Biochemist: The target is NADH-quinone oxidoreductase subunit C from Bacillota: MREYQISKAELKSRVRELIDGTARFIAATCLDLGDAFEVVYHFNDGNNEVVNLRMKVGKDEEVPSISSLVLSAALMENEMREFFGIKIVDIAIDFKNRMLLSEESPKTPLLKQQAES

The starting nanobody, numbered sequentially, is: QVQLVETGGGLVQAGGSLRLSCAASGRTRSFSFYAWFRQAPGTEREFVALIARRGKTLYADSVKGRFVISRDNDKNMAYLQMNSLKSEDTAIYYCGAANAVMLGGITSPSQYEYWGQGTQVTVSS

Backbone model:
Amino acid sequence: MREYQISKAELKSRVRELIDGTARFIAATCLDLGDAFEVVYHFNDGNNEVVNLRMKVGKDEEVPSISSLVLSAALMENEMREFFGIKIVDIAIDFKNRMLLSEESPKTPLLKQQAES
Amino acid sequence: QVQLVETGGGLVQAGGSLRLSCAASGRTRSFSFYAWFRQAPGTEREFVALIARRGKTLYADSVKGRFVISRDNDKNMAYLQMNSLKSEDTAIYYCGAANAVMLGGITSPSQYEYWGQGTQVTVSS
């Protein structure tokens, strides 16, 4: 397992590097630390090794969504925003795009938890 | 050390109401999430409702419109108001609490680190 402590400014570039390689998004974890949030984006690197991008953000800090790079993260980011109140911006709203994607969502791909296979 | 205690269970006629309480002790900061789960004999523990510290709620379809979850963060309490009770609501009800969750799985019992011992709710017809 590899852990990377990153900033919000690095987030999208680090995600792009992972998915341009062999990595695939697994899930996101959120923890409310009291005066900040800790967010972890979990990836599998294609060799069954977990890669974690860990980020601490202030309660009022805006955080860019990774859903433009990894669409499956959009639902988890929506949950993070709804339940924790973290200010994630520019989340792709693919439920509306479901009609443009010809019902790719009927199996709730935005709700699926990506598990290692 | 954290301890959760449920109260308010009992026997009630179908169509009746009960209010469950969950008291948390052993910490000064309220949990990010409280949730109620239930388990009838021979079944798996089933999600009922959850409430985030900020007040956002989620309900199982089977209880929507009948049950109301709430919390009091200053008192470290969570509540479940159960109305229009049916015989299929008979179960042991458990309060769970969590500070960190894996998104996409917040209704799974595995996300909750702390649990009470449960309170029996029995709905007679």
């Amino acid at each position: 397992m590899r852990e990377y402590q990153i900033s919000k400014a690095e987030l999208k570039s680090r995600v792009r590097e992972l998915i341009d390689g062999t990595a695939r998004f697994i899930a996101a974890t959120c923890l409310d630390l009291g005066d900040a949030f800790e967010v972890v984006y979990h990836f599998n690197d294609g060799n069954n090794e977990v890669v974690n991008l860990r980020m601490k953000v202030g309660k009022d800090e805006e955080v860019p969504s990774i859903s433009s790079l990894v669409l499956s993260a959009a639902l988890m980011e929506n949950e993070m925003r709804e339940f924790f109140g973290i200010k994630i911006v520019d989340i792709a709203i693919d439920f509306k795009n479901r009609m443009l994607l010809s019902e790719e969502s009927p199996k709730t791909p935005l709700l699926k938890q990506q598990a290692e296979s | 050390q954290v301890q959760l205690v449920e109260t308010g269970g009992g026997l009630v006629q179908a169509g009746g109401s009960l209010r469950l309480s969950c008291a948390a002790s052993g910490r000064t900061r309220s949990f990010s999430f409280y949730a109620w789960f239930r388990q009838a004999p021979g079944t798996e523990r089933e999600f009922v409702a959850l409430i985030a510290r900020r007040g956002k709620t989620l309900y199982a379809d089977s209880v929507k419109g009948r049950f109301v979850i709430s919390r009091d963060n200053d008192k470290n309490m969570a509540y479940l108001q159960m109305n229009s009770l049916k015989s299929e609501d008979t179960a042991i009800y458990y309060c769970g609490a969590a500070n960190a969750v894996m998104l996409g799985g917040i209704t799974s019992p595995s996300q909750y680190e702390y649990w009470g011992q449960g309170t029996q709710v029995t709905v007679s017809s």

Structural biologist: All structures and binding effects here are computed, not measured, and may be mistaken.

Biochemist: Would glutamate in place of the binder's Ala100 and leucine in place of Ile106, both in CDR3, make it better?

Structural biologist: Probably, yes, so both carry forward. Position 100 still rests against the target's Leu31 and position 106 against its Phe83, while the binder's Met102 now reaches Thr29. The fit may be snugger, but neither change can be credited alone.

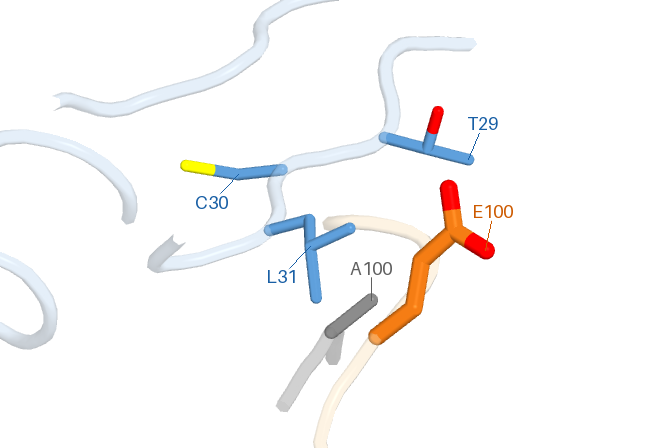
Glutamate in place of Ala100 near target Thr29, Cys30 and Leu31, with old side chains gray, new ones orange and target residues blue. In every panel, a dashed line is a polar contact in that particular model; the text counts only contacts that most of the models share.

Biochemist: Keep or cut arginine in place of Ser32, tyrosine in place of Phe33 and valine in place of Glu100?

Structural biologist: Cut; predicted binding is far worse, with no reliable placement on the target. In CDR1, Ser32 only grazed the target, while Phe33 lay against its Phe83 and Phe84. Extra bulk and polarity might disrupt that aromatic cluster.

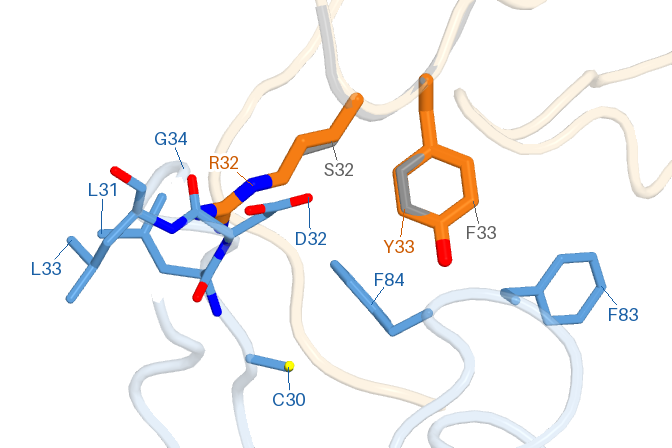
Arginine and tyrosine in place of Ser32 and Phe33, overlaid on the earlier pose near target Asp32, Phe83 and Phe84.

Biochemist: Would switching to leucine in place of Glu100 and valine in place of Leu103 improve our hit?

Structural biologist: No, a large predicted setback. Leu100 still meets the target's Leu31. Leu103 nestled between a target strand and the helical Met76, Glu79 and Met80. Valine keeps the backbone hydrogen bond to Ala28 but loses Cys30, so it may underfill this hydrophobic pocket.

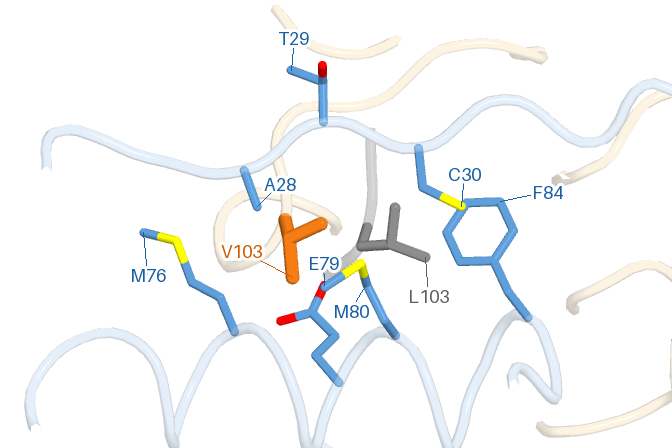
Valine in place of Leu103, with target Ala28, Cys30, Met76 and Met80.

Biochemist: Evaluate tyrosine in place of Phe33 with, in CDR2, isoleucine in place of Leu50 and phenylalanine in place of Arg53.

Structural biologist: It probably falls far below the best design so far. Ile50 still touches the target's Phe83, and Tyr33 hydrogen-bonds to the backbone of its Cys30 and Asp32. But the salt bridge from position 53 to Asp32 goes, the binder shifts, and its Arg54 leaves Phe84 and Gly85. New hydrogen bonds apparently don't compensate.

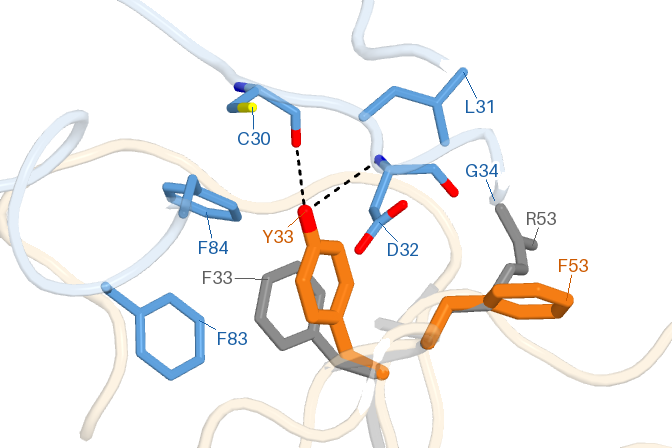
Tyrosine and phenylalanine in place of Phe33 and Arg53, with the old binder overlaid on the new pose near target Cys30, Asp32 and Phe83.

Biochemist: With alanine in place of Glu100 and glutamate in place of Met102, does the binder attach better?

Structural biologist: No, it is predicted to attach less well. Ala100 retains the target's Leu31. Met102 covered Ala27 and Thr29, whereas glutamate touches only Ala27. A charge may suit that strand poorly, though undoing the earlier change at 100 could also matter.

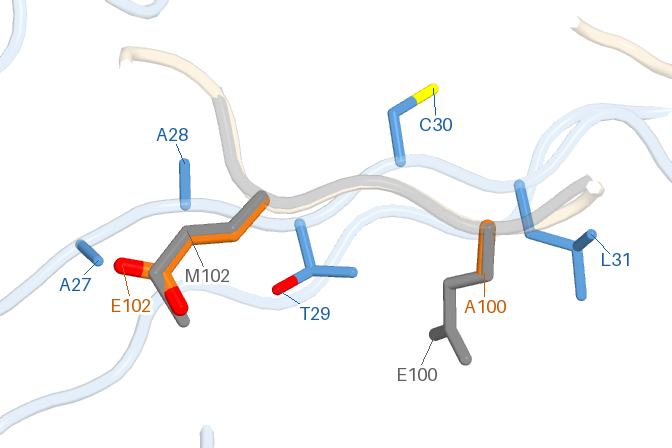
Glutamate and alanine in place of Met102 and Glu100, beside target Ala27, Thr29 and Leu31.

Biochemist: Do proline in place of Arg53, glutamine in place of Leu103 and tyrosine in place of Gly104 improve recognition?

Structural biologist: No, predicted recognition worsens sharply, and no convincing pose emerges. Proline cannot form the salt bridge, and glutamine is polar for the pocket. Gly104's backbone hydrogen-bonded to the target's Glu79, where a ring may not fit. Any of these could be responsible.

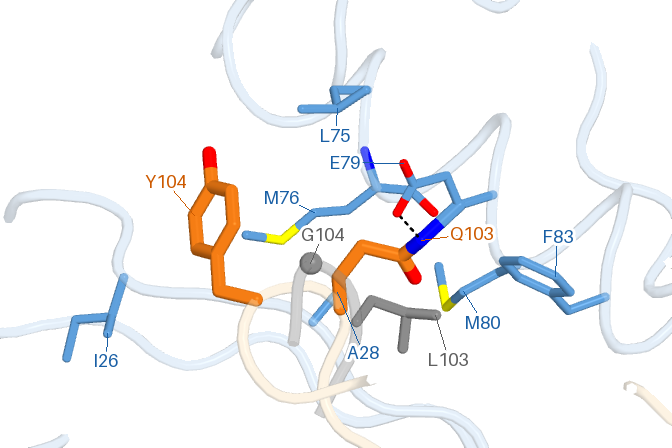
Glutamine and tyrosine in place of Leu103 and Gly104, near target Met76, Glu79 and Met80.

Biochemist: Would isoleucine in place of Ser32, serine in place of Phe33 and methionine in place of Arg53 help?

Structural biologist: Probably not; it looks far worse. Ile32 gains packing on target residues 30 to 32 and Phe84, but Ser33 abandons the aromatic cluster, Met53 touches Asp32 without pairing charges, and the binder shifts. Those losses plausibly outweigh the gain.

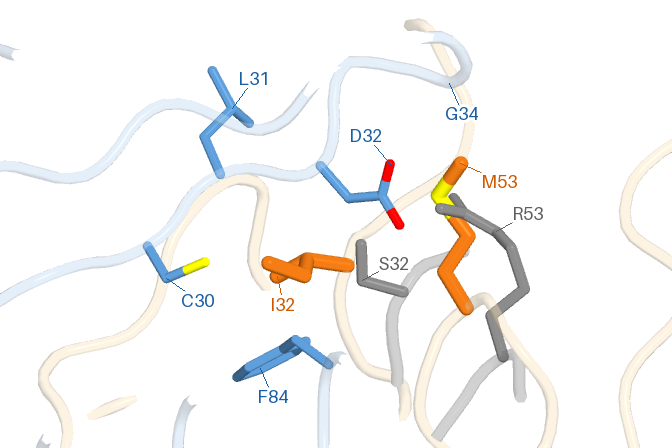
Isoleucine and methionine in place of Ser32 and Arg53, near target Cys30, Asp32 and Phe84.

Biochemist: What's your call on lysine in place of both Arg53 and Leu58, with glycine in place of Glu100?

Structural biologist: Cut; computed binding worsens. Lys53 keeps the salt bridge but sits near the target's like-charged Lys59. Lys58 loses a faint touch on Phe83, and Gly100 only brushes Leu31. The binder's Met102 and Leu103 also shed strand contacts, suggesting a looser CDR3.

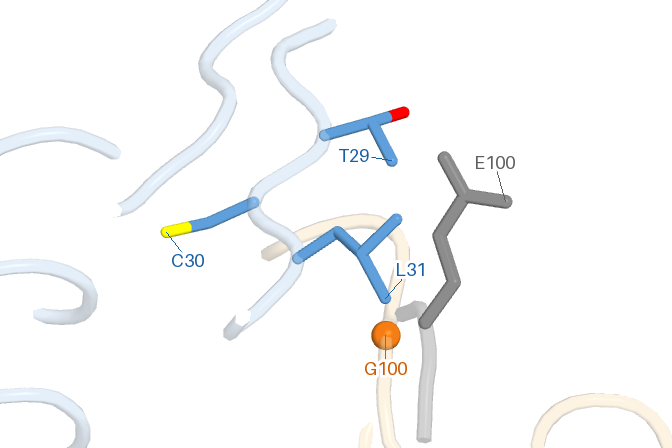
Glycine in place of Glu100, beside target Thr29, Cys30 and Leu31.

Biochemist: Would moving to isoleucine in place of Arg54, aspartate in place of Asn99 and leucine in place of Gly105 improve our hit?

Structural biologist: Yes, a predicted improvement, and all three carry forward. Arg54 lay on the target's Phe84 and Gly85; isoleucine covers Phe83 and Phe84, a natural hydrophobic match. Asp99 only skims the surface and Leu105 makes no lasting contact, so Ile54 is the likeliest contributor, though it isn't tested alone.

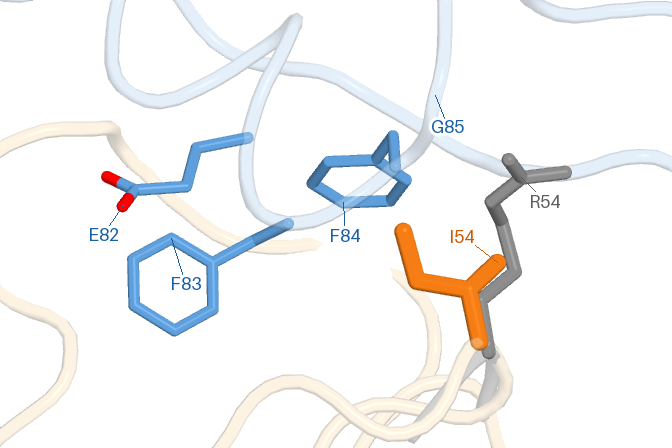
Isoleucine in place of Arg54, near target Phe83, Phe84 and Gly85.

Biochemist: How does a mutant with lysine in place of Arg53 and isoleucine in place of Leu103 compare?

Structural biologist: It probably underperforms the best design so far. Lys53 still pairs with the target's Asp32, but again approaches Lys59. Ile103 trades Thr29 for Phe84, and the binder's Met102 loses Thr29 too. Other contacts form, so the cause is unclear.

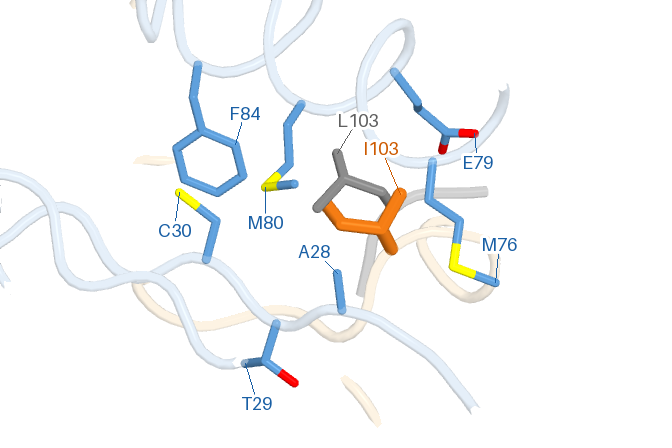
Isoleucine in place of Leu103, with target Thr29, Met80 and Phe84.

Biochemist: Does it attach better with aspartate in place of Ala52, glutamate in place of Asp99 and arginine in place of Gly104?

Structural biologist: No, far less well in the prediction, with no dependable pose. Ala52 sat against the target's Phe83, an awkward place for a charge. Both mutants that enlarge Gly104 lose their pose, hinting at limited room, although each carries other changes.

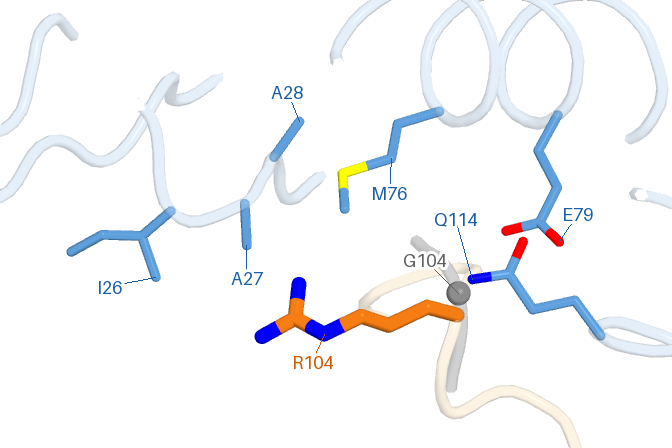
Arginine in place of Gly104, overlaid on the earlier pose near target Ala28, Met76 and Glu79.

Biochemist: Do isoleucine in place of Leu103 and glycine in place of Thr107 improve recognition?

Structural biologist: No, modelled recognition worsens. Ile103 again exchanges the target's Thr29 for Phe84, and the binder's Met102 slips off Thr29. Position 107 makes no stable contact either way, though glycine could loosen the loop.

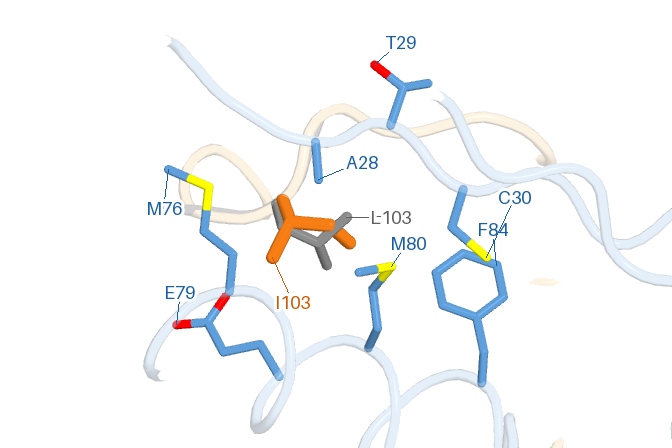
Isoleucine in place of Leu103, among target Ala28, Thr29, Met76 and Phe84.

Biochemist: Would alanine in place of Ser32, lysine in place of Arg53 and isoleucine in place of Leu103 make it better?

Structural biologist: Probably, yes, and all three stay. The latter two did worse as a pair, so alanine makes the difference in this setting. Serine hardly touched the target's Asp32, whereas alanine packs against it, and the binder's Arg29 now also reaches Leu33. Dropping the hydroxyl may let CDR1 settle closer.

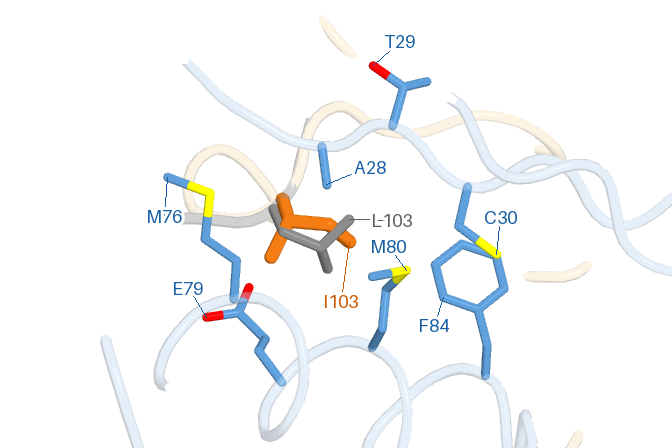
Isoleucine in place of Leu103, near target Ala28, Met76, Met80 and Phe84.

Biochemist: Keep or cut threonine in place of Ala98, arginine in place of Ser108 and aspartate in place of Ser110?

Structural biologist: Indifferent; predicted binding is about flat, so the best design so far stands. These CDR3 positions don't engage the target before or after.

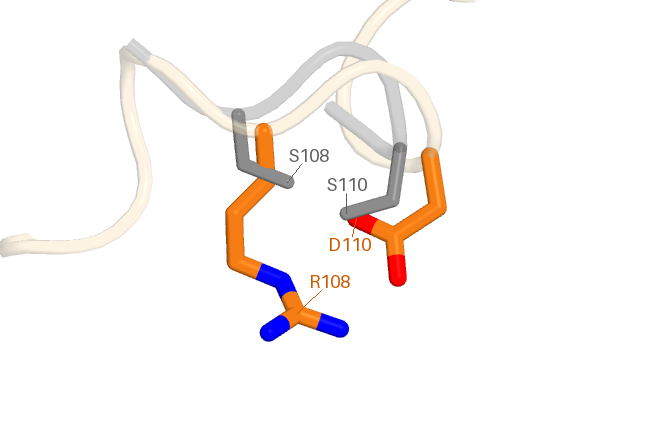
Arginine and aspartate in place of Ser108 and Ser110, with no target residue close enough to draw.

Biochemist: Would just threonine in place of Ala98 and arginine in place of Ser108 improve our hit?

Structural biologist: No, it looks like a lateral move, and neither is kept. Thr98 stays clear of the target, and Arg108 merely grazes its Pro109.

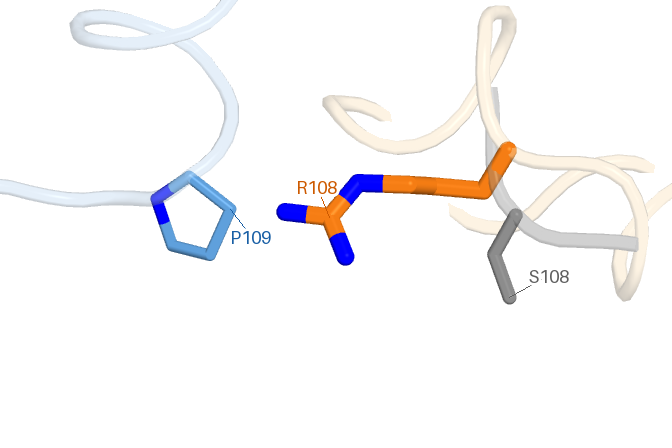
Arginine in place of Ser108, near target Pro109.

Biochemist: Which design is best overall, and what does this target want?

Structural biologist: The mutant that introduced Ala32, predicted to bind far better than the start: QVQLVETGGGLVQAGGSLRLSCAASGRTRSFAFYAWFRQAPGTEREFVALIAKIGKTLYADSVKGRFVISRDNDKNMAYLQMNSLKSEDTAIYYCGAADEVMIGLLTSPSQYEYWGQGTQVTVSS

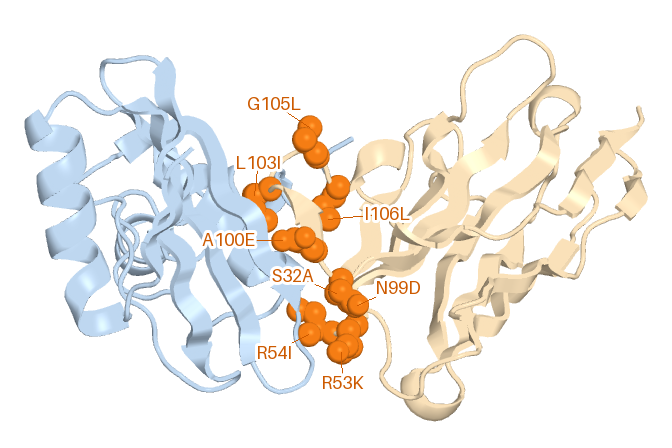
The whole final complex, target pale blue and binder pale orange, with side chains that differ from the start as orange spheres.

The predictions favor hydrophobic cover for the target's Phe83 and Phe84, supplied by the binder's Phe33, Leu50, Ala52, Ile54 and Leu106. CDR3 pairs its backbone with the target's strand at Ala28 and Cys30, with Glu100 and Met102 lying alongside. The pocket by the target's Met76 and Met80 takes leucine at binder position 103, or isoleucine in the company of Ala32 and Lys53. Positive side chains at binder positions 29 and 53 pair with the target's Asp32, and the binder's Lys56 pairs with Glu82.

Though the evidence comes from combined changes, the predictions favor keeping the binder's Phe33, Gly104 and positive charge at 53. They argue against bulk at 32, acids at 52 or 102, and a shorter or polar side chain at 103.